The site considered here on steroid delta-isomerase from Saccharopolyspora terrae posed a problem of mixed chemistry. Aromatic rings, aliphatic side chains and prolines lay among charged groups and loop backbone, so a binder had to cover nonpolar surface without leaving polar groups buried and unpaired. The binder was a nanobody, and each mutant was compared with the baseline, the best design up to that point. All structures and changes in binding described here were computed, and none was measured.

Target sequence: MLDYAAPQHFPRASAPMNDVMERYIANINDPDPEFAATAFADSYTGEDPVGTGLLELTRQGSMFDLDLFDVPFTPKKAELIAPVRTTFANSAAMAFTFWAEVDGREITIDIIDVMTFDADGKIVHIDAHWGVNTIRLVD

Starting nanobody: EVQLVESGGGLVQAGGSLRLSCAASGSISSVNLVGWYRQAPGKQRVVVASISSGGTIKYSNSVKGRFTISRDNAKNTVYLQMNSLKPEDTAVYYCWLLAWFPTEYWGQGTQVTVSS

Residues are numbered sequentially along each chain, not by an antibody scheme.

## Mutant 1: S53N

The CDR2 replacement S53N left predicted binding essentially unchanged. Serine had only grazed target T74 and P75, whereas the longer asparagine formed a hydrogen bond to the P75 backbone. That bond may have done little more than replace one to water, and the starting design remained the baseline.

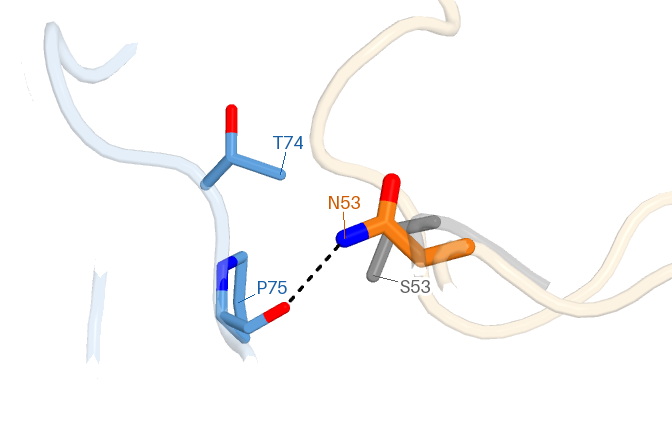
S53N beside target T74 and P75, with the old side chain in gray, the new one in orange and target residues in blue. Dashes in these pictures mark polar contacts in a single prediction; the discussion ignores those that don't recur across predictions.

## Mutant 2: T56Y and W96F

With T56Y in CDR2 and W96F in CDR3, the nanobody ranked worse. Binder T56 had made marginal contact with target D30, and W96 had rested against target P33. The mutant could not be placed reliably, so its contacts were unknown. A smaller ring might have covered the proline less well, but the bulky tyrosine could equally have been responsible. Neither was kept.

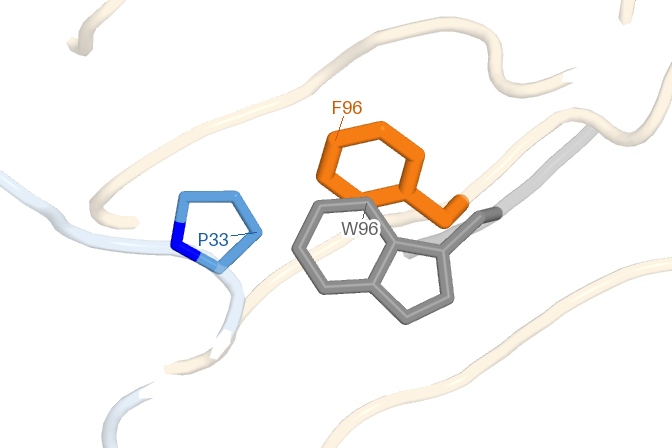
W96F beside target P33.

## Mutant 3: G26D and K58R

Combining G26D in CDR1 with K58R in CDR2 gave a poorer predicted binder, and both were dropped. Binder G26 had no persistent contact, while K58 had formed a salt bridge with target D30 and a hydrogen bond to the target P31 backbone. Arginine preserves charge but alters its geometry, and replacing glycine restricts a loop. Without a dependable model of the complex, neither explanation could be preferred.

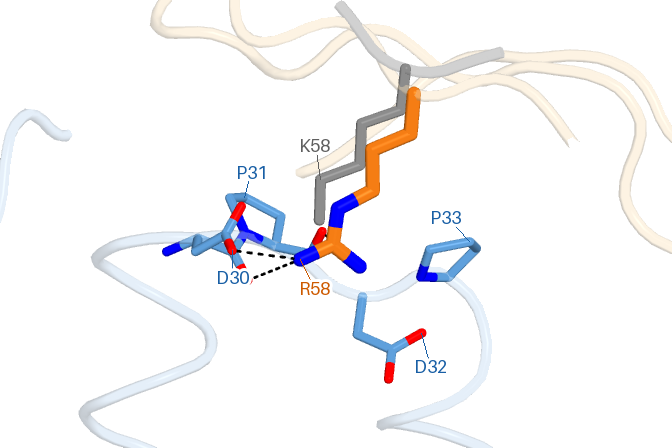
K58R with target D30, P31, D32 and P33.

## Mutant 4: P102G

P102G, in CDR3, was predicted to improve binding and entered the baseline. Proline had lain against target A36 and F40, whereas glycine made a backbone hydrogen bond to target Y44. The neighbouring binder F101 gained contact with target F40 and lost target L55. Binder T103 left target F69, and K58 lost its bond to the target P31 backbone. Glycine has the amide hydrogen and flexibility that proline lacks, which probably let the loop settle more favorably.

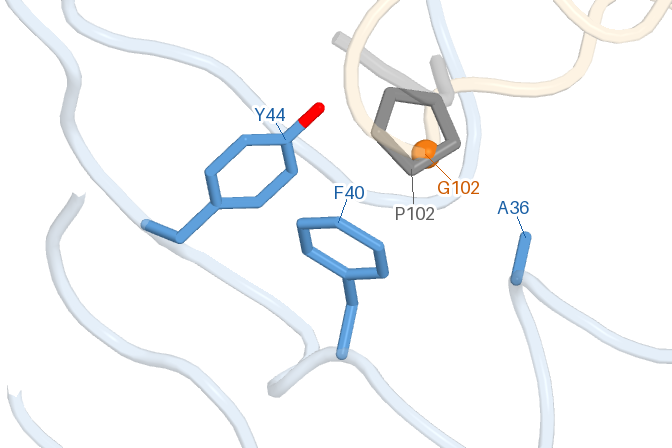
P102G with target A36, F40 and Y44.

## Mutant 5: F101M

The CDR3 mutant F101M ranked worse and was set aside. The phenyl ring had touched target F40, Y44, D48, L57 and I126. Methionine kept L57 and I126, reached target G46 and bonded to Y44 through its backbone, while binder G102 lost its own bond to Y44. Further along the loop, E104 and Y105 lost contacts with target Q60 and M63, respectively. In this pose, a flexible chain apparently filled the pocket less well than a ring.

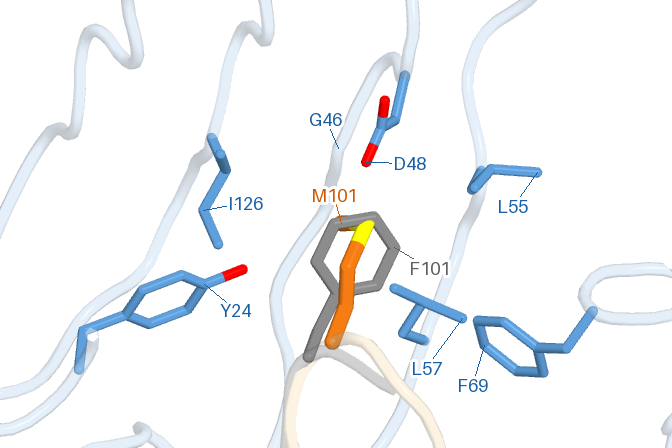
F101M among target residues including G46, D48, L57 and I126.

## Mutant 6: F101H

F101H, at the same position, was predicted to impair binding. Histidine hydrogen-bonded to target D48 and, through its backbone, to target Y44, but gave up the packing against F40, Y44, L57 and I126. Binder G102 again lost its bond to Y44. The polar gain seemingly did not repay the lost nonpolar contact, and the baseline kept phenylalanine.

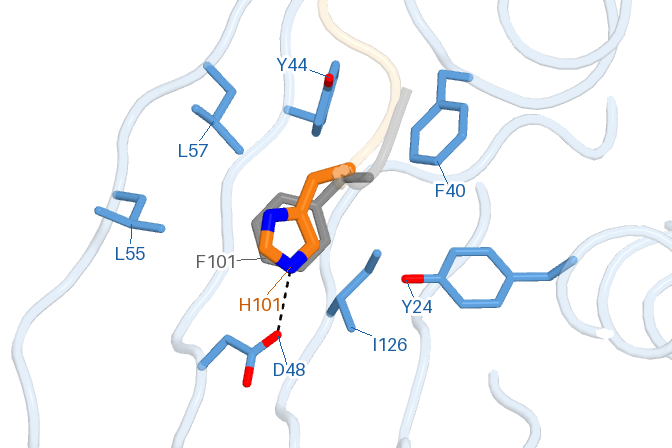
F101H among target residues including F40, Y44, D48, L57 and I126.

## Mutant 7: S29I and E104K

S29I in CDR1 together with E104K in CDR3 produced a far poorer predicted binder, which was discarded. Binder S29 had only brushed target T74. E104 had paired its backbone with those of target R59 and G61, formed a salt bridge with R59 and hydrogen-bonded to target Q60. No trustworthy pose emerged for the mutant. Placing a positive charge beside R59 was the likelier cause, although it was not tested alone.

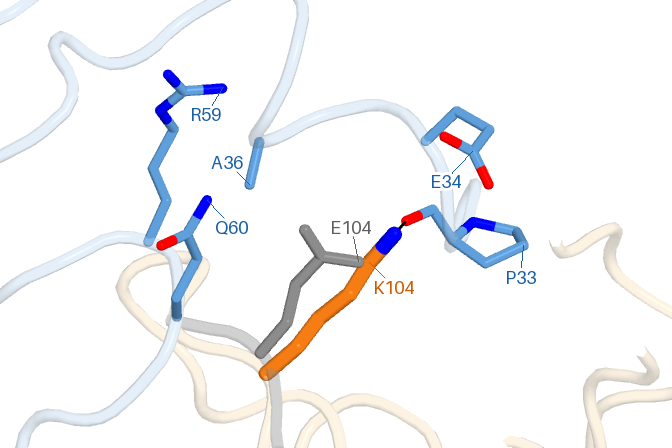
E104K with target P33, E34, A36, R59 and Q60.

## Mutant 8: G54V and Y105F

The mutant carrying G54V in CDR2 and Y105F in CDR3 ranked better, and both replacements were carried forward. Glycine had scarcely reached target P75, while valine leaned on target K76, whose long side chain offers nonpolar surface. Phenylalanine retained the tyrosine's contacts with target G61, S62, M63, D65, L66 and F69, suggesting that the hydroxyl was dispensable. Binder T103 also regained target F69. The benefit could not be assigned to either replacement alone.

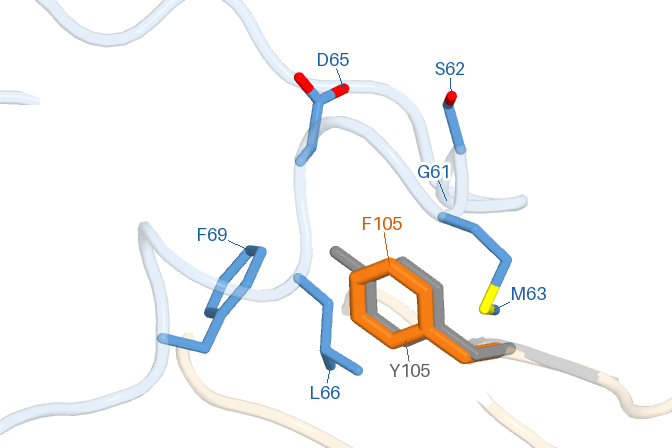
Y105F against target G61, S62, M63, D65, L66 and F69.

## Mutant 9: N32L and L98Q

N32L in CDR1 and L98Q in CDR3 together made a better predicted binder, which became the baseline. Both original side chains had been at the margin of contact. Leucine now sat against target P75, and glutamine hydrogen-bonded to target N27 and the target D32 backbone. Each plausibly suited its surroundings better, with hydrocarbon facing a proline ring and an amide facing polar groups. Meanwhile, the backbone bond to target Y44 passed from binder G102 to F101, which lost its packing against target F40 and Y44.

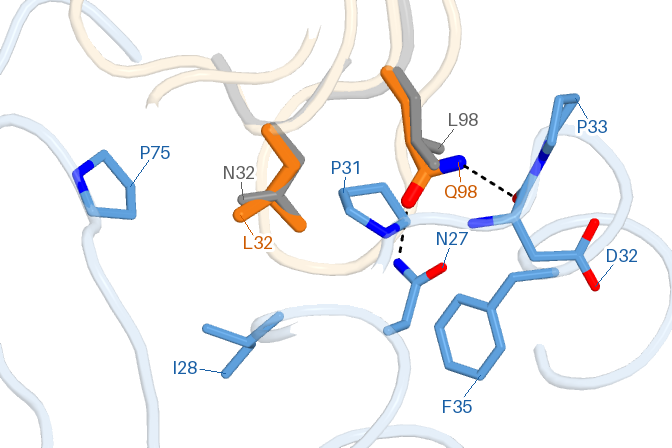
N32L and L98Q with target residues including N27, P31, D32 and P75.

## Mutant 10: Q98E and G102L

The CDR3 pair Q98E and G102L ranked level with the baseline and was not adopted. Glutamate lost the glutamine's bonds to target N27 and D32, consistent with a carboxylate being unable to donate hydrogen bonds. Leucine packed against target F35, A36 and F40, where glycine had made little contact, and binder W100 gained a bond to target D48. Gains and losses may have cancelled.

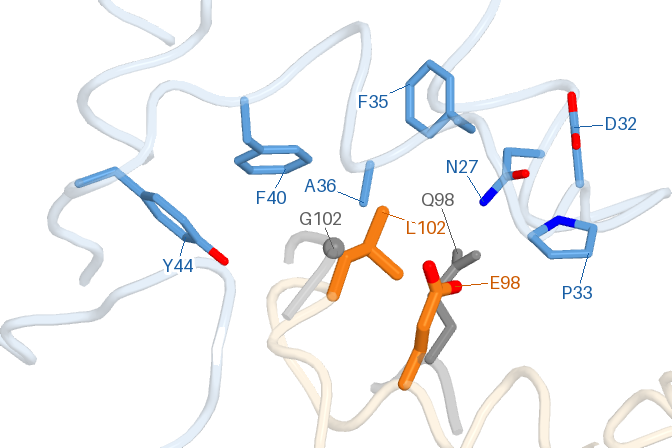
Q98E and G102L with target residues including N27, D32, F35, A36 and F40.

## Mutant 11: S30I and W100M

Introducing S30I in CDR1 and W100M in CDR3 made no appreciable difference to predicted binding. Isoleucine exchanged the serine's bond to the target F69 backbone for nonpolar contact with target L68, F69 and F73. Methionine lay against target I28 and F98, whereas tryptophan had met F69 and F73. Binder S29 also changed its hydrogen-bonding partners. The contacts seemed to have been redistributed without net benefit, and the baseline stood.

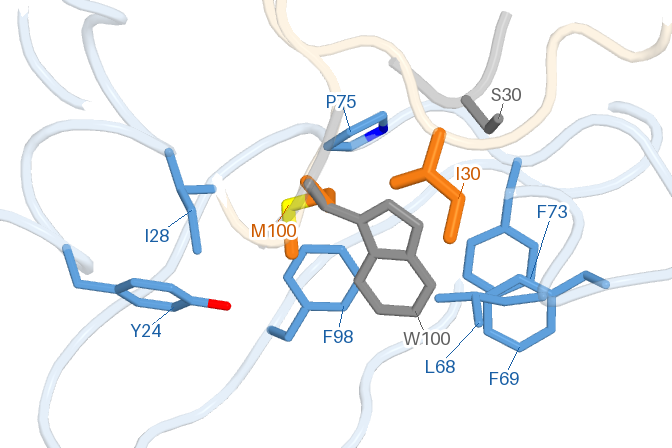
S30I and W100M with target residues including I28, L68, F69, F73 and F98.

## Mutant 12: S52R and G102R

With S52R in CDR2 and G102R in CDR3, the design ranked far worse and was not retained. Binder S52 had contacted target P31, and G102 had lain close to target A36, F40, Y44 and R59. The mutant's placement was uncertain. Since leucine had been accommodated at position 102, arginine's charge or length in this largely nonpolar space was a more plausible problem than the loss of glycine. Crowding at position 52 could also have contributed.

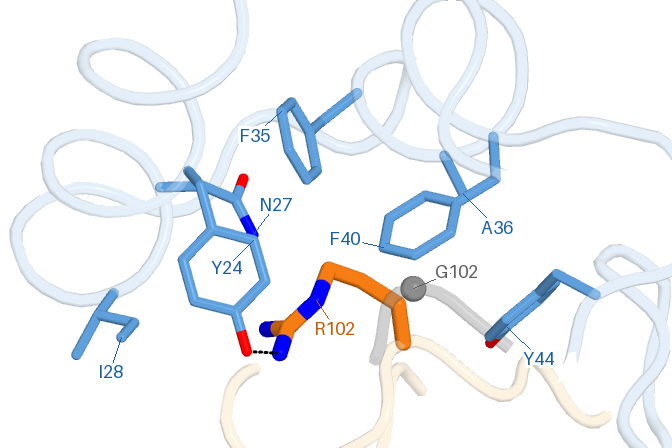
G102R among target residues including F35, A36, F40 and Y44.

## Mutant 13: E104G and F105Y

The adjacent CDR3 replacements E104G and F105Y were predicted to impair binding, and neither was kept. Glycine preserved the backbone pairing with target G61 but lost the packing against target A36 and both the backbone bond and salt bridge to target R59. Tyrosine bonded to the backbones of target S62 and M63 but lacked the phenylalanine's contacts with target D65, L66 and F69. It had made those contacts earlier alongside E104, which pointed tentatively to removal of the glutamate as the cause.

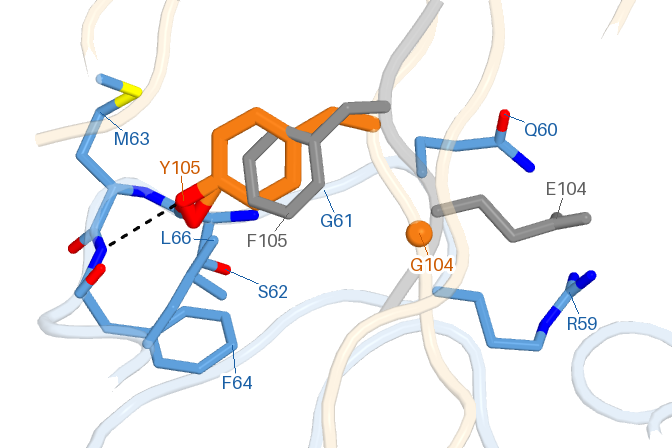
E104G and F105Y with target R59 through F64 and L66.

## Mutant 14: S30L and F101M

Pairing S30L in CDR1 with F101M in CDR3 yielded a better predicted binder and a new baseline. The pose shifted. Where serine had bonded to the target F69 backbone, leucine nestled among target F64, L66, F73, P75 and F98 and paired its backbone with that of F73. Binder S29 gained contacts with target P72 and F73. Methionine kept the phenylalanine's contacts with target Y44, D48 and I126, exchanging L55 and L57 for G46 and F64.

Because F101M alone had ranked worse, the leucine was the likelier source of the gain. That comparison had used an earlier baseline, however, and methionine may have suited the shifted pose.

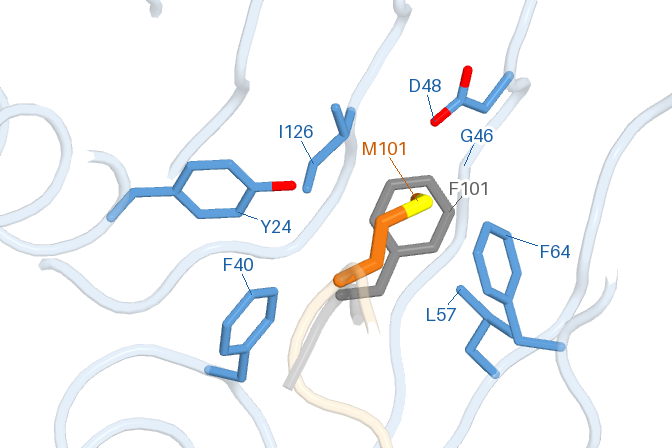
F101M among target residues including G46, D48, F64 and I126.

## Mutant 15: L30F and L33I

L30F and L33I, both in CDR1, gave a mutant that ranked worse, so the leucines stayed. Phenylalanine held on to target F73 and F98 but lost F64, L66 and P75. Isoleucine touched target P31 but no longer P33. Both replacements were still hydrophobic, which suggested a problem of shape, arising from the rigid ring, the branch close to the backbone, or both.

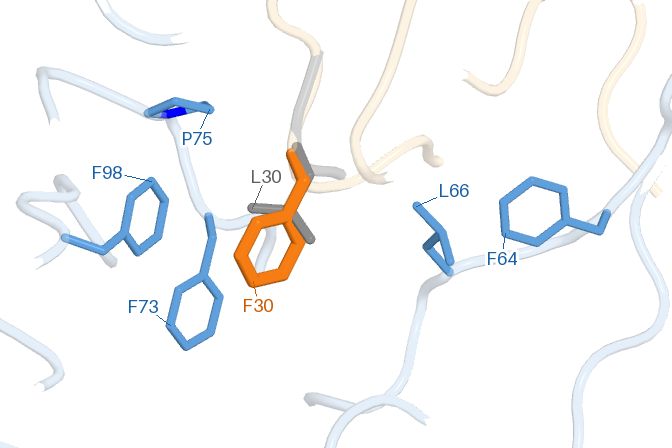
L30F with target F64, L66, F73, P75 and F98.

## Mutant 16: S29Y and Q98F

S29Y in CDR1 with Q98F in CDR3 was predicted to impair binding severely, and the pair was rejected. Tyrosine kept the contact with target P72 and added L66, D67 and F69, but lost the serine's bond to the target F73 backbone. Phenylalanine lay against target N27 and A36 without the glutamine's bonds to N27 and D32. Covering polar groups while removing their partners may have been costly, although the contacts alone did not explain the size of the decline.

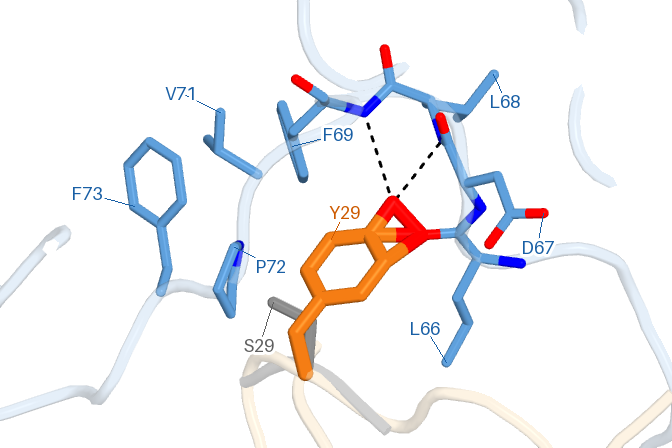
S29Y with target residues including L66, D67, F69, P72 and F73.

## The resulting design and the preferences of the site

Mutant 14 was the best design overall and ranked far better than the starting nanobody, with a confidently modelled interface. It carried S30L, N32L, G54V, L98Q, F101M, P102G and Y105F.

Final sequence: EVQLVESGGGLVQAGGSLRLSCAASGSISLVLLVGWYRQAPGKQRVVVASISSVGTIKYSNSVKGRFTISRDNAKNTVYLQMNSLKPEDTAVYYCWLQAWMGTEFWGQGTQVTVSS

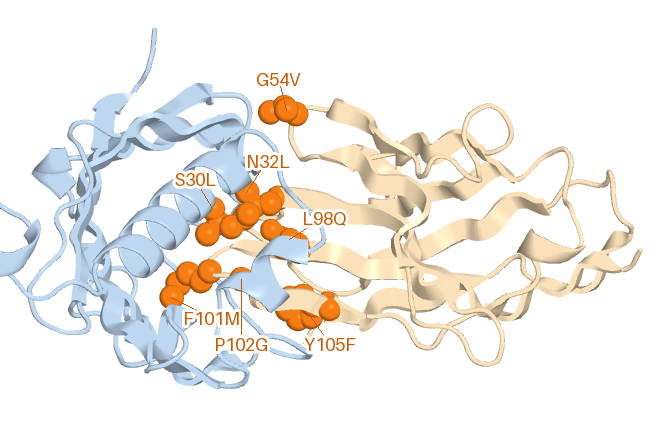
The whole final complex, with the target in pale blue, the binder in pale orange and side chains that differ from the start as orange spheres.

The predictions favored well-fitted nonpolar side chains in CDR1 and CDR3, although most replacements were assessed only in pairs. Binder L30 occupied the cluster around target F64, F73 and F98, while L32, L33 and W96 covered target prolines. Binder W100 and M101 met target F64 and its neighbours, F105 lay along target G61 to M63, and V54 in CDR2 rested on target K76. The preference at position 101 depended on context, as methionine was favored only together with L30.

Around this packing, the predictions favored an amide at binder position 98 for target N27 and D32, serine at 29 for the target F73 backbone, and lysine at 58 opposite target D30. They also favored glycine over proline at 102, and glutamate at 104 beside target R59, although the final model retained its backbone pairing without the salt bridge. They argued against histidine at 101 and against combinations that placed positive charge at 52, 102 or 104, removed the side chain at 104, or introduced aromatic rings at 29, 30 or 98.